Q: A histidine on one loop of the target, a DUF3303 domain-containing protein, sits among the light-chain loops of an antibody Fv. Here are the sequences, each numbered sequentially rather than by an antibody scheme.

Target: MTNRIKFIWDFHGPNGKPTAEHHIKHLGEFVEAKNLQNTILGVEQITPNHHIAFLVVDKELMDSLRAILKPNRGQYYEEE

Starting Fv: VH: QITLKESGPTLVKPTQTLTLTCTFSGFSLSTSDVAVSWIRQPPGKALEWLASIMLIDWKDYNPSLKSRLTVTKDTSKNQVVLTMTNMDPVDTATYYCARIEITAFDYWGQGTLVTVSS VL: DIQMTQSPSSLSTSVGDRVTITCRASQDIGGALAWYQQKPGKAPKLLIYDASSLQSGVASRFSGSGSGTDFTFTISSLQPEDVATYFCQQYEDLPPTFGQGTKLEIK

The predicted pose of the binder on its target:
Amino acid sequence: MTNRIKFIWDFHGPNGKPTAEHHIKHLGEFVEAKNLQNTILGVEQITPNHHIAFLVVDKELMDSLRAILKPNRGQYYEEE
Amino acid sequence: QITLKESGPTLVKPTQTLTLTCTFSGFSLSTSDVAVSWIRQPPGKALEWLASIMLIDWKDYNPSLKSRLTVTKDTSKNQVVLTMTNMDPVDTATYYCARIEITAFDYWGQGTLVTVSS
Amino acid sequence: DIQMTQSPSSLSTSVGDRVTITCRASQDIGGALAWYQQKPGKAPKLLIYDASSLQSGVASRFSGSGSGTDFTFTISSLQPEDVATYFCQQYEDLPPTFGQGTKLEIK
């Protein structure tokens, strides 16, 4: 089974939620333009002062997409 | 209990390669979303971040030092290794390994002083 | 690289006094700022993360505030054990960078 990678963008401060939501919109446009498959997009609150945007992709795309999208960090996506 | 400890030579001659090992316990790179980083502090000066590594073989290097740095890991041994080439007396510093959980360096090793001298 | 400028570079004050240290970033870092305490010969200890969040196990007399480029660290009532150097650090962009430090002493 192919593992997927969760790319994460961190947005700190009291306005982190709207900034993360704006970033997710751009990520969605990128996914659509490149016709990426097996993706998951979302926003998550870590704390009131810390929100994230994330994009889950196939592990094989990690190096190429990291170079283009420049996420802050990444981790294995826990499959359900 | 989370701990980190740096090990390696304390005296290095100019031009030699420094290799430092960080051995940690109380967490694992294989099952967590943390990174291990190397940070140095020249005597009396500010901290300088060198490199970070995480489980997915995600490595980051300080751009000013990137050509001299390599970071690797051995997840089964809970170890991270820093290699820094072409050492110079200005690289004399205390070298720390530290854990980063998402935002900031929450656990640090005790540090090891590395002196670069003829 | 984002430059972190601390003020003052050193400070001498009395036990029980309120201490204020400032940190300025060369560009907007939102709330991606941490404060550390470092005693001589010891590793830094994380006190504050995300500008204002108190790290677990850290005394409540320590606090932080600010967003954007200007940040403040406060000790509400200085204790003898607080003699140390204090650093800010940004983690908005790579490389993470540290302030030069503020040396805090007791009169």

How do they meet?

A: All the structures and outcomes here are computed, and none has experimental confirmation. That histidine, target H12, packs against light A32 and Y91 and hydrogen-bonds with light D50 and the light G31 backbone. Heavy L55, I56 and W58 lie across the target's strands, and heavy D60 forms a salt bridge with R66 on a target helix.

Q: How does heavy I56W/I102E look for binding?

A: Poor; predicted binding deteriorates. Heavy I56 nestles among target I5, M62 and G74 to Y76, while heavy I102 grazes target H50 and R73. Tryptophan may be too bulky, but this design has no reliable pose, and either mutation could be responsible.

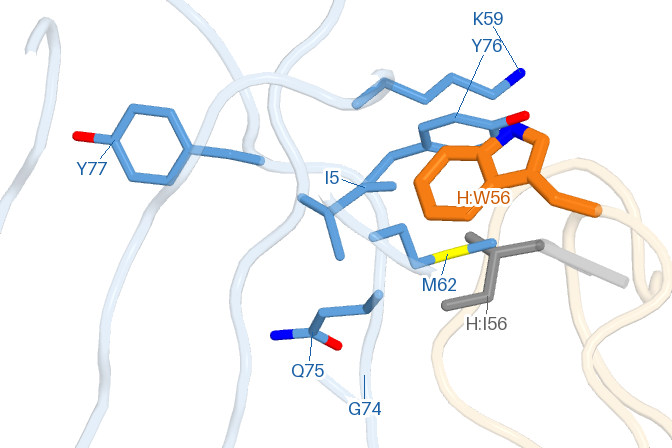
Heavy I56W overlaid on the earlier pose near target I5, M62 and Y76, with the old side chain gray, the new orange and target residues blue. These views use one predicted model apiece and draw its polar contacts as dashes; the text goes by what most predictions agree on, which may be fewer bonds.

Q: Does heavy I56M/W58N make this a weaker binder?

A: Yes, far weaker in the prediction. Heavy W58 rests against target F7, R66, P71, R73 and G74, a surface that asparagine is probably too small to cover. The new contacts are uncertain, and the methionine may share the blame.

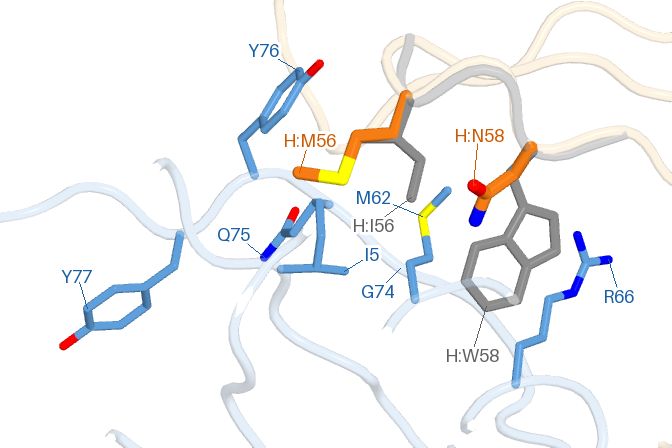
Heavy I56M/W58N overlaid on the earlier pose near target I5, M62, R66 and Y76.

Q: Pick the word for heavy W58E alone: stronger or weaker?

A: Weaker, as modelled. The glutamate cannot be placed with confidence, but trading a broad aromatic ring for a small charged group likely sacrifices the packing around target F7 and P71, even with arginines nearby.

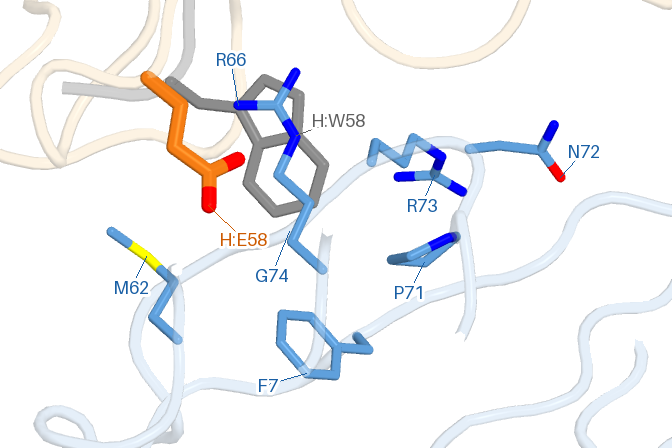
Heavy W58E overlaid on the earlier pose near target F7, R66, P71 and R73.

Q: Say whether heavy D33T/L55Y raises binding.

A: It doesn't; it lowers predicted binding. Beforehand, heavy D33 in CDR-H1 skims target Q75, and heavy L55 in CDR-H2 leans on target Y76. Without a dependable new pose, the contacts don't explain the drop.

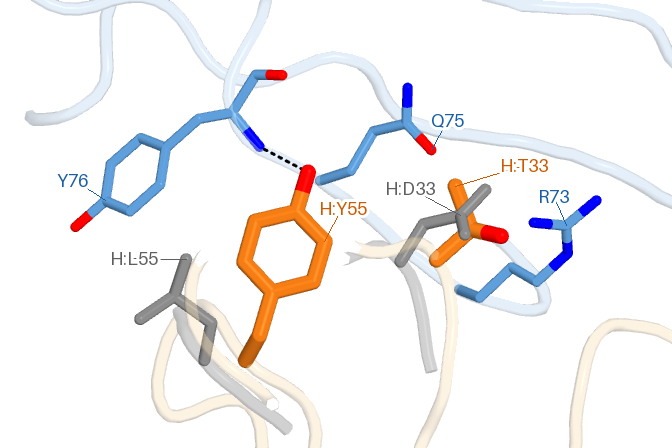
Heavy D33T/L55Y with target R73, Q75 and Y76.

Q: Does heavy L55H with light S52D improve binding?

A: No, it's predicted to be roughly neutral. Histidine lies against target Y76 as leucine does, and aspartate keeps serine's hydrogen bond to target N49. Added packing of heavy M54 on target R73 and heavy W58 on target M62 brings no net benefit, so the start remains the running best.

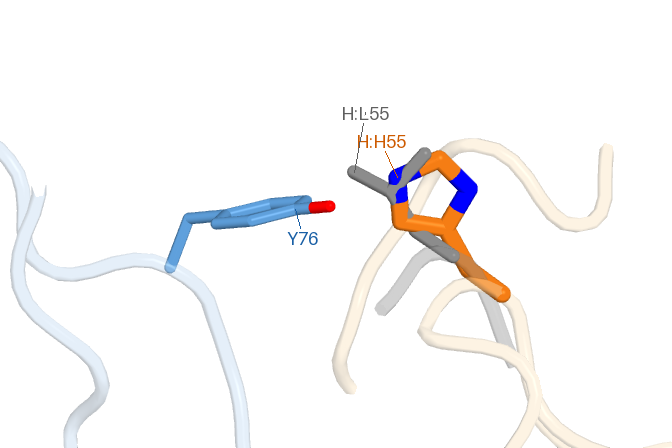
Heavy L55H beside target Y76.

Q: Does heavy M54N make the Fv bind better?

A: Yes, computed binding goes up, and this becomes the running best. Methionine only brushes target R73 and G74, whereas asparagine hydrogen-bonds to the G74 backbone. A short amide seems well suited to that exposed stretch of strand. Heavy D33 also gains a hydrogen bond to target Q75, and heavy W58 reaches target M62.

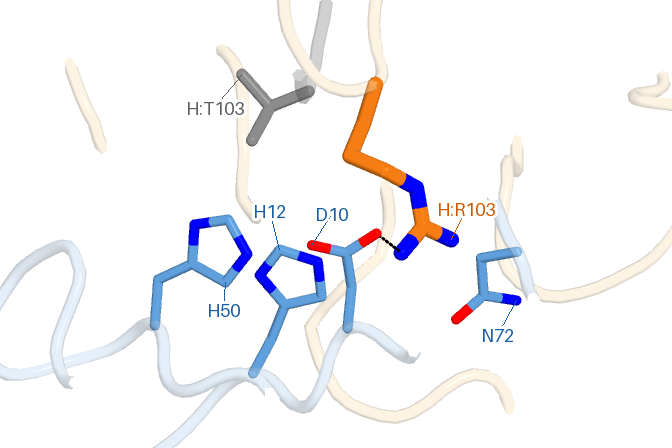
Heavy T103R with target D10, H12, H50 and N72.

Q: Go back one step, to the starting Fv just before heavy M54N. Does heavy T103R with light G31P bind better than that?

A: No, it is predicted to bind worse and is not kept. Heavy T103 lightly touches target H12 and H50, and light G31 bonds backbone to backbone with H12. Arginine might crowd the histidines, or proline might distort the loop, but the pose is too uncertain to tell. Heavy M54N alone carries forward.

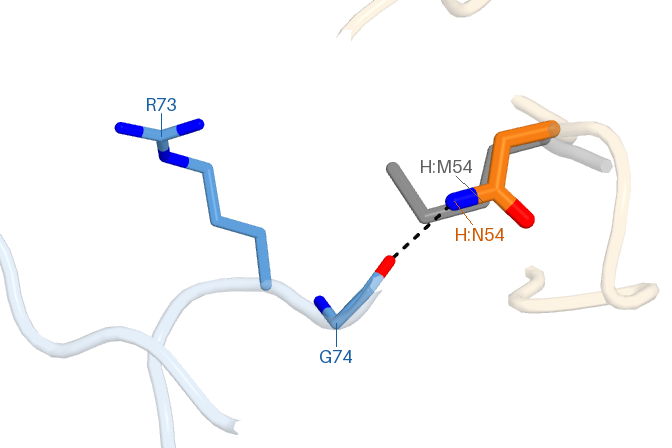
Heavy M54N with target R73 and G74.

Q: Is heavy W58L with light G31N a weaker binder than the running best?

A: Yes, it is expected to be far weaker, and its pose is unresolved. Light G31 only skirts target H12 and G13 here, while heavy W58 is broadly engaged. That suggests leucine's hydrophobicity cannot replace the ring, though the pairing prevents a firm assignment.

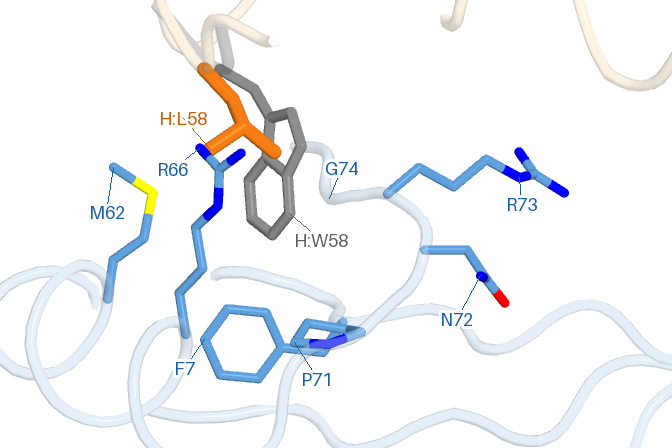
Heavy W58L overlaid on the earlier pose near target F7, M62, R66 and P71.

Q: Stronger or weaker for light E92T?

A: Neither; the predictions are about equal. This CDR-L3 glutamate grazes target H12, and threonine grazes target N72 instead. The position appears peripheral, and glutamate stays.

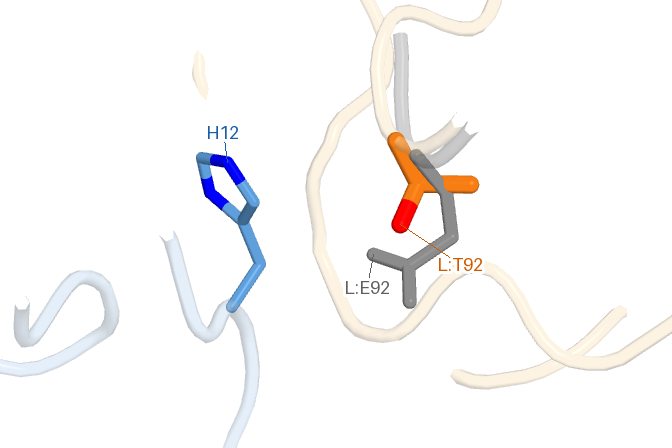
Light E92T beside target H12.

Q: Say whether heavy S32P/I102L raises binding.

A: It does, by a large predicted margin, and both mutations join the running best. Heavy L102 in CDR-H3 settles against target I46 and H50, which isoleucine scarcely reaches. Heavy P32, like serine, only skims target Q75 and E78. Heavy T103 gains packing on target D10 and H12, and light G31 recovers its backbone bond to H12, although heavy I56 leaves target M62. Leucine may fit better and proline may steady its loop, but neither can be credited alone.

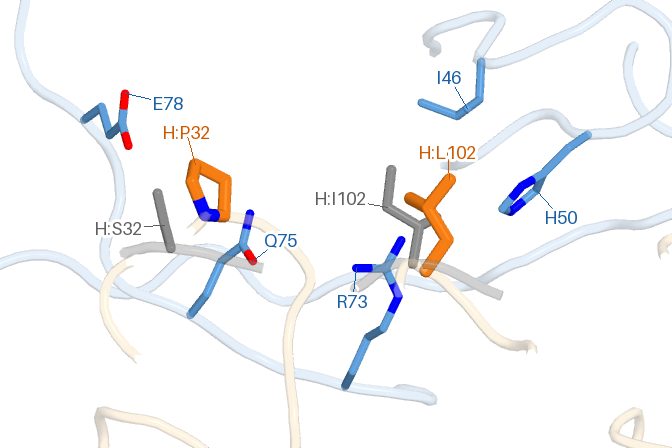
Heavy S32P/I102L with target I46, H50, Q75 and E78.

Q: Does heavy L55H/T103V improve binding?

A: No, it makes modelled binding far worse. Heavy H55 keeps target Y76 and adds a bond to its backbone, and both it and heavy P32 pack against target Q75. But heavy V103 trades target D10 for H50, while heavy L102 loses its hold on target I46 and H50. Since an earlier design tolerates heavy L55H, a disturbed CDR-H3 is the likelier cause, though unproven.

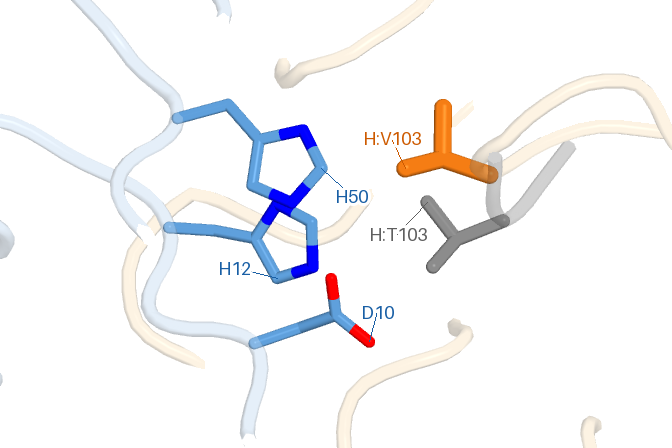
Heavy T103V with target D10, H12 and H50.

Q: Does light D50S make it bind better?

A: No, it is predicted to bind worse. Aspartate hydrogen-bonds and packs with target H12, whereas serine merely brushes target N49. The light G31 bond to H12 also goes, as does packing of heavy L102 on target H50 and heavy T103 on target D10. The carboxylate may hold the histidine's loop in place for its neighbours.

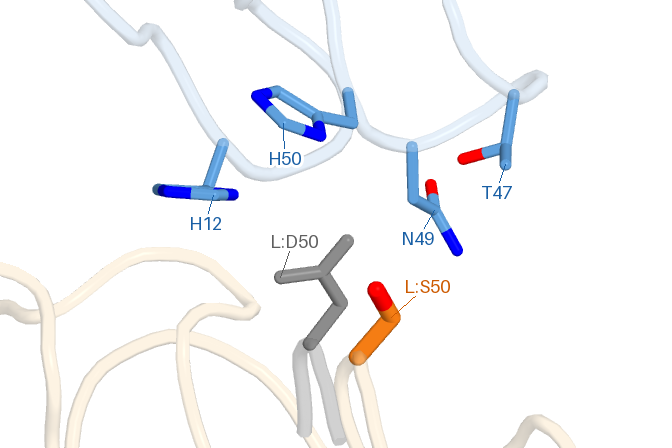
Light D50S with target H12, T47, N49 and H50.

Q: How does heavy K59I look?

A: Unremarkable, with computed binding essentially unchanged. Either residue hydrogen-bonds to target R66 through its own backbone, which probably explains why the side chain matters little. Lysine stays.

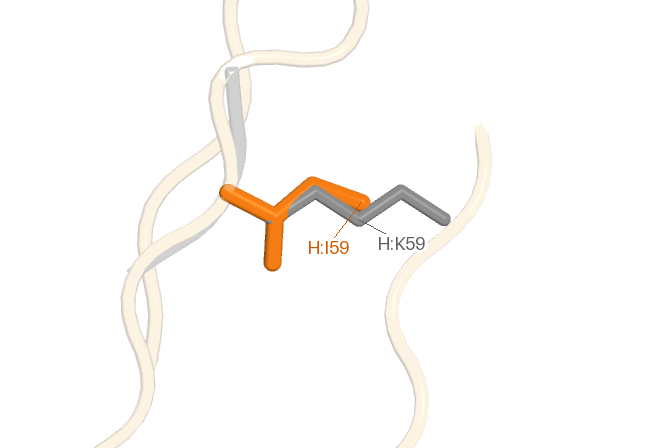
Heavy K59I, with no target residue close enough to be drawn.

Q: Would heavy D33L/N54S weaken binding?

A: Yes, sharply, according to the prediction. In the running best, heavy D33 forms a salt bridge with target R73 and bonds to target Q75 through both side chain and backbone. Leucine offers only packing on Q75. The shorter serine meanwhile loses asparagine's bond to target G74. Dismantling this polar network plausibly explains the fall, with each mutation's share unknown.

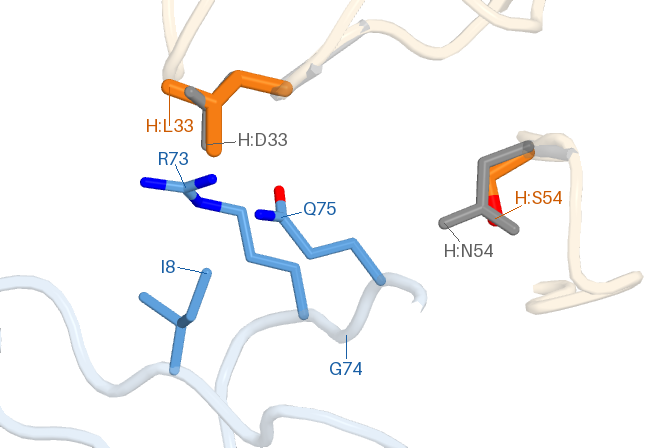
Heavy D33L/N54S with target I8, R73, G74 and Q75.

Q: Which word fits heavy W58Y, stronger or weaker?

A: Weaker, and by a lot, as modelled. Tyrosine retains target F7, R66, R73 and G74 and bonds to the P71 backbone, but no longer packs against M62 or P71. Elsewhere, heavy I56 regains target M62 and light D50 loses packing on target H12. These modest shifts don't fully explain so large a drop, but tryptophan's wider ring seems to matter.

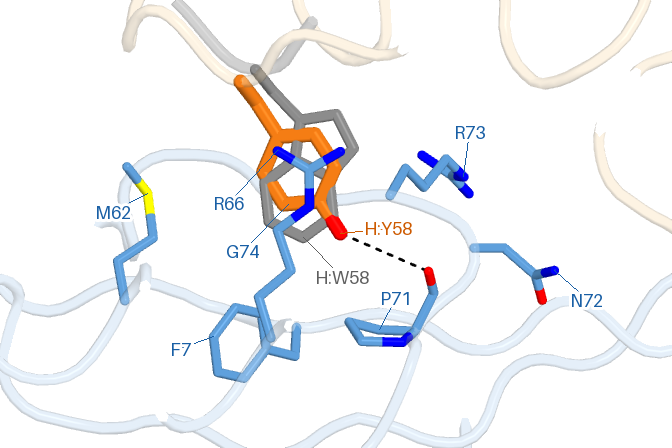
Heavy W58Y with target F7, M62, R66, P71 and R73.

Q: Say whether heavy D33Q/I56Y raises binding.

A: It doesn't; predicted binding falls steeply, and no trustworthy pose emerges. Glutamine lacks the charge that pairs heavy D33 with target R73, and tyrosine may overfill the space heavy I56 occupies by target I5 and Y76. Either could account for it.

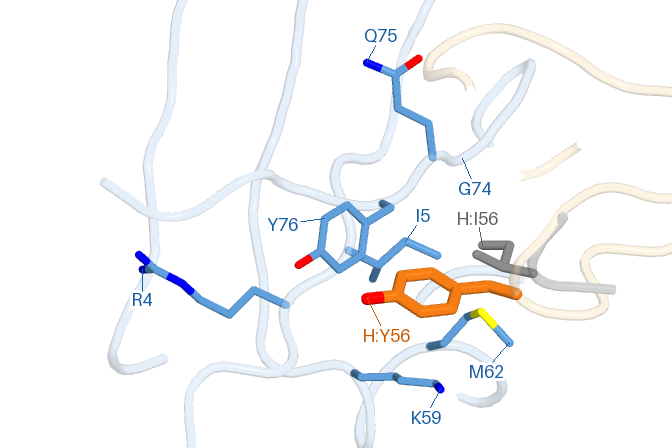
Heavy I56Y with target I5, M62, G74, Q75 and Y76.

Q: Does heavy E101Y with light S53D improve binding?

A: Yes, in the prediction, and both enter the running best. Light S53 hardly meets target N49, whereas aspartate, a good acceptor, hydrogen-bonds to it. Neither heavy E101 nor Y101 makes a lasting target contact. The new bond is the visible explanation, but an indirect effect of the tyrosine remains possible.

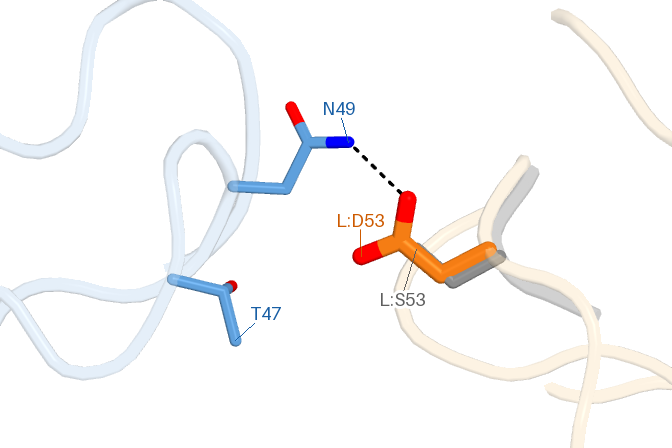
Light S53D with target T47 and N49.

Q: Does heavy L102K make it bind better?

A: No, expected binding stays about the same, so leucine remains. Lysine gives up packing on target H50 but still lies against target I46, presumably using the hydrocarbon part of its side chain.

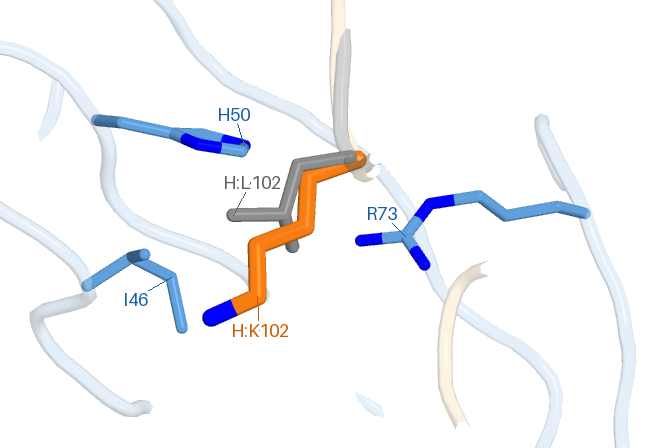
Heavy L102K with target I46, H50 and R73.

Q: Which design is best overall?

A: The one carrying heavy S32P/M54N/E101Y/I102L and light S53D. It is predicted to bind far better than the start, with a confidently modelled interface.

Its sequence: VH: QITLKESGPTLVKPTQTLTLTCTFSGFSLSTPDVAVSWIRQPPGKALEWLASINLIDWKDYNPSLKSRLTVTKDTSKNQVVLTMTNMDPVDTATYYCARIYLTAFDYWGQGTLVTVSS VL: DIQMTQSPSSLSTSVGDRVTITCRASQDIGGALAWYQQKPGKAPKLLIYDASDLQSGVASRFSGSGSGTDFTFTISSLQPEDVATYFCQQYEDLPPTFGQGTKLEIK

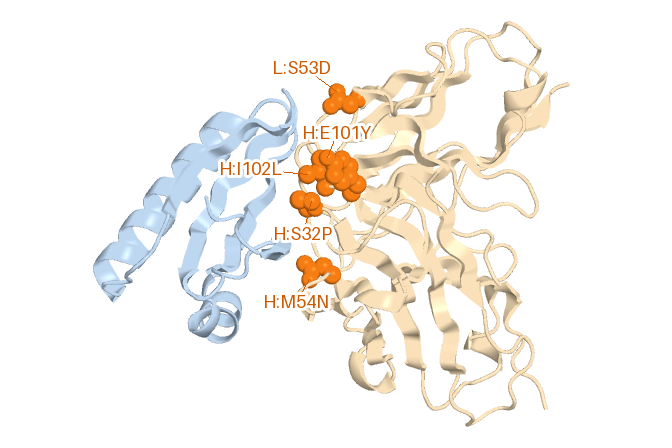
The whole final complex, with the target pale blue, the binder pale orange and side chains that differ from the start as orange spheres.

Q: What does this target want from a binder?

A: The predictions favor tryptophan at heavy 58, spread over target F7, R66 and P71, with isoleucine at heavy 56 against target I5 and Y76. Alongside that packing they favor short polar groups: aspartate at heavy 33 for target R73 and Q75, and asparagine at heavy 54 for the target G74 backbone.

Around target H12, they favor aspartate at light 50 and keeping light G31 and heavy T103. Target N49 suits hydrogen-bonding partners at light 52 and 53, and target I46 suits an aliphatic stretch at heavy 102, where leucine's gain comes together with proline at heavy 32. Heavy 59 and light 92 each tolerate a quite different side chain.

The predictions argue against shrinking heavy W58, even to another aromatic, or removing the light D50 carboxylate. Less certainly, because those mutations come in pairs, they also disfavor aromatics at heavy 56 and stripping the polar contacts from heavy 33 and 54.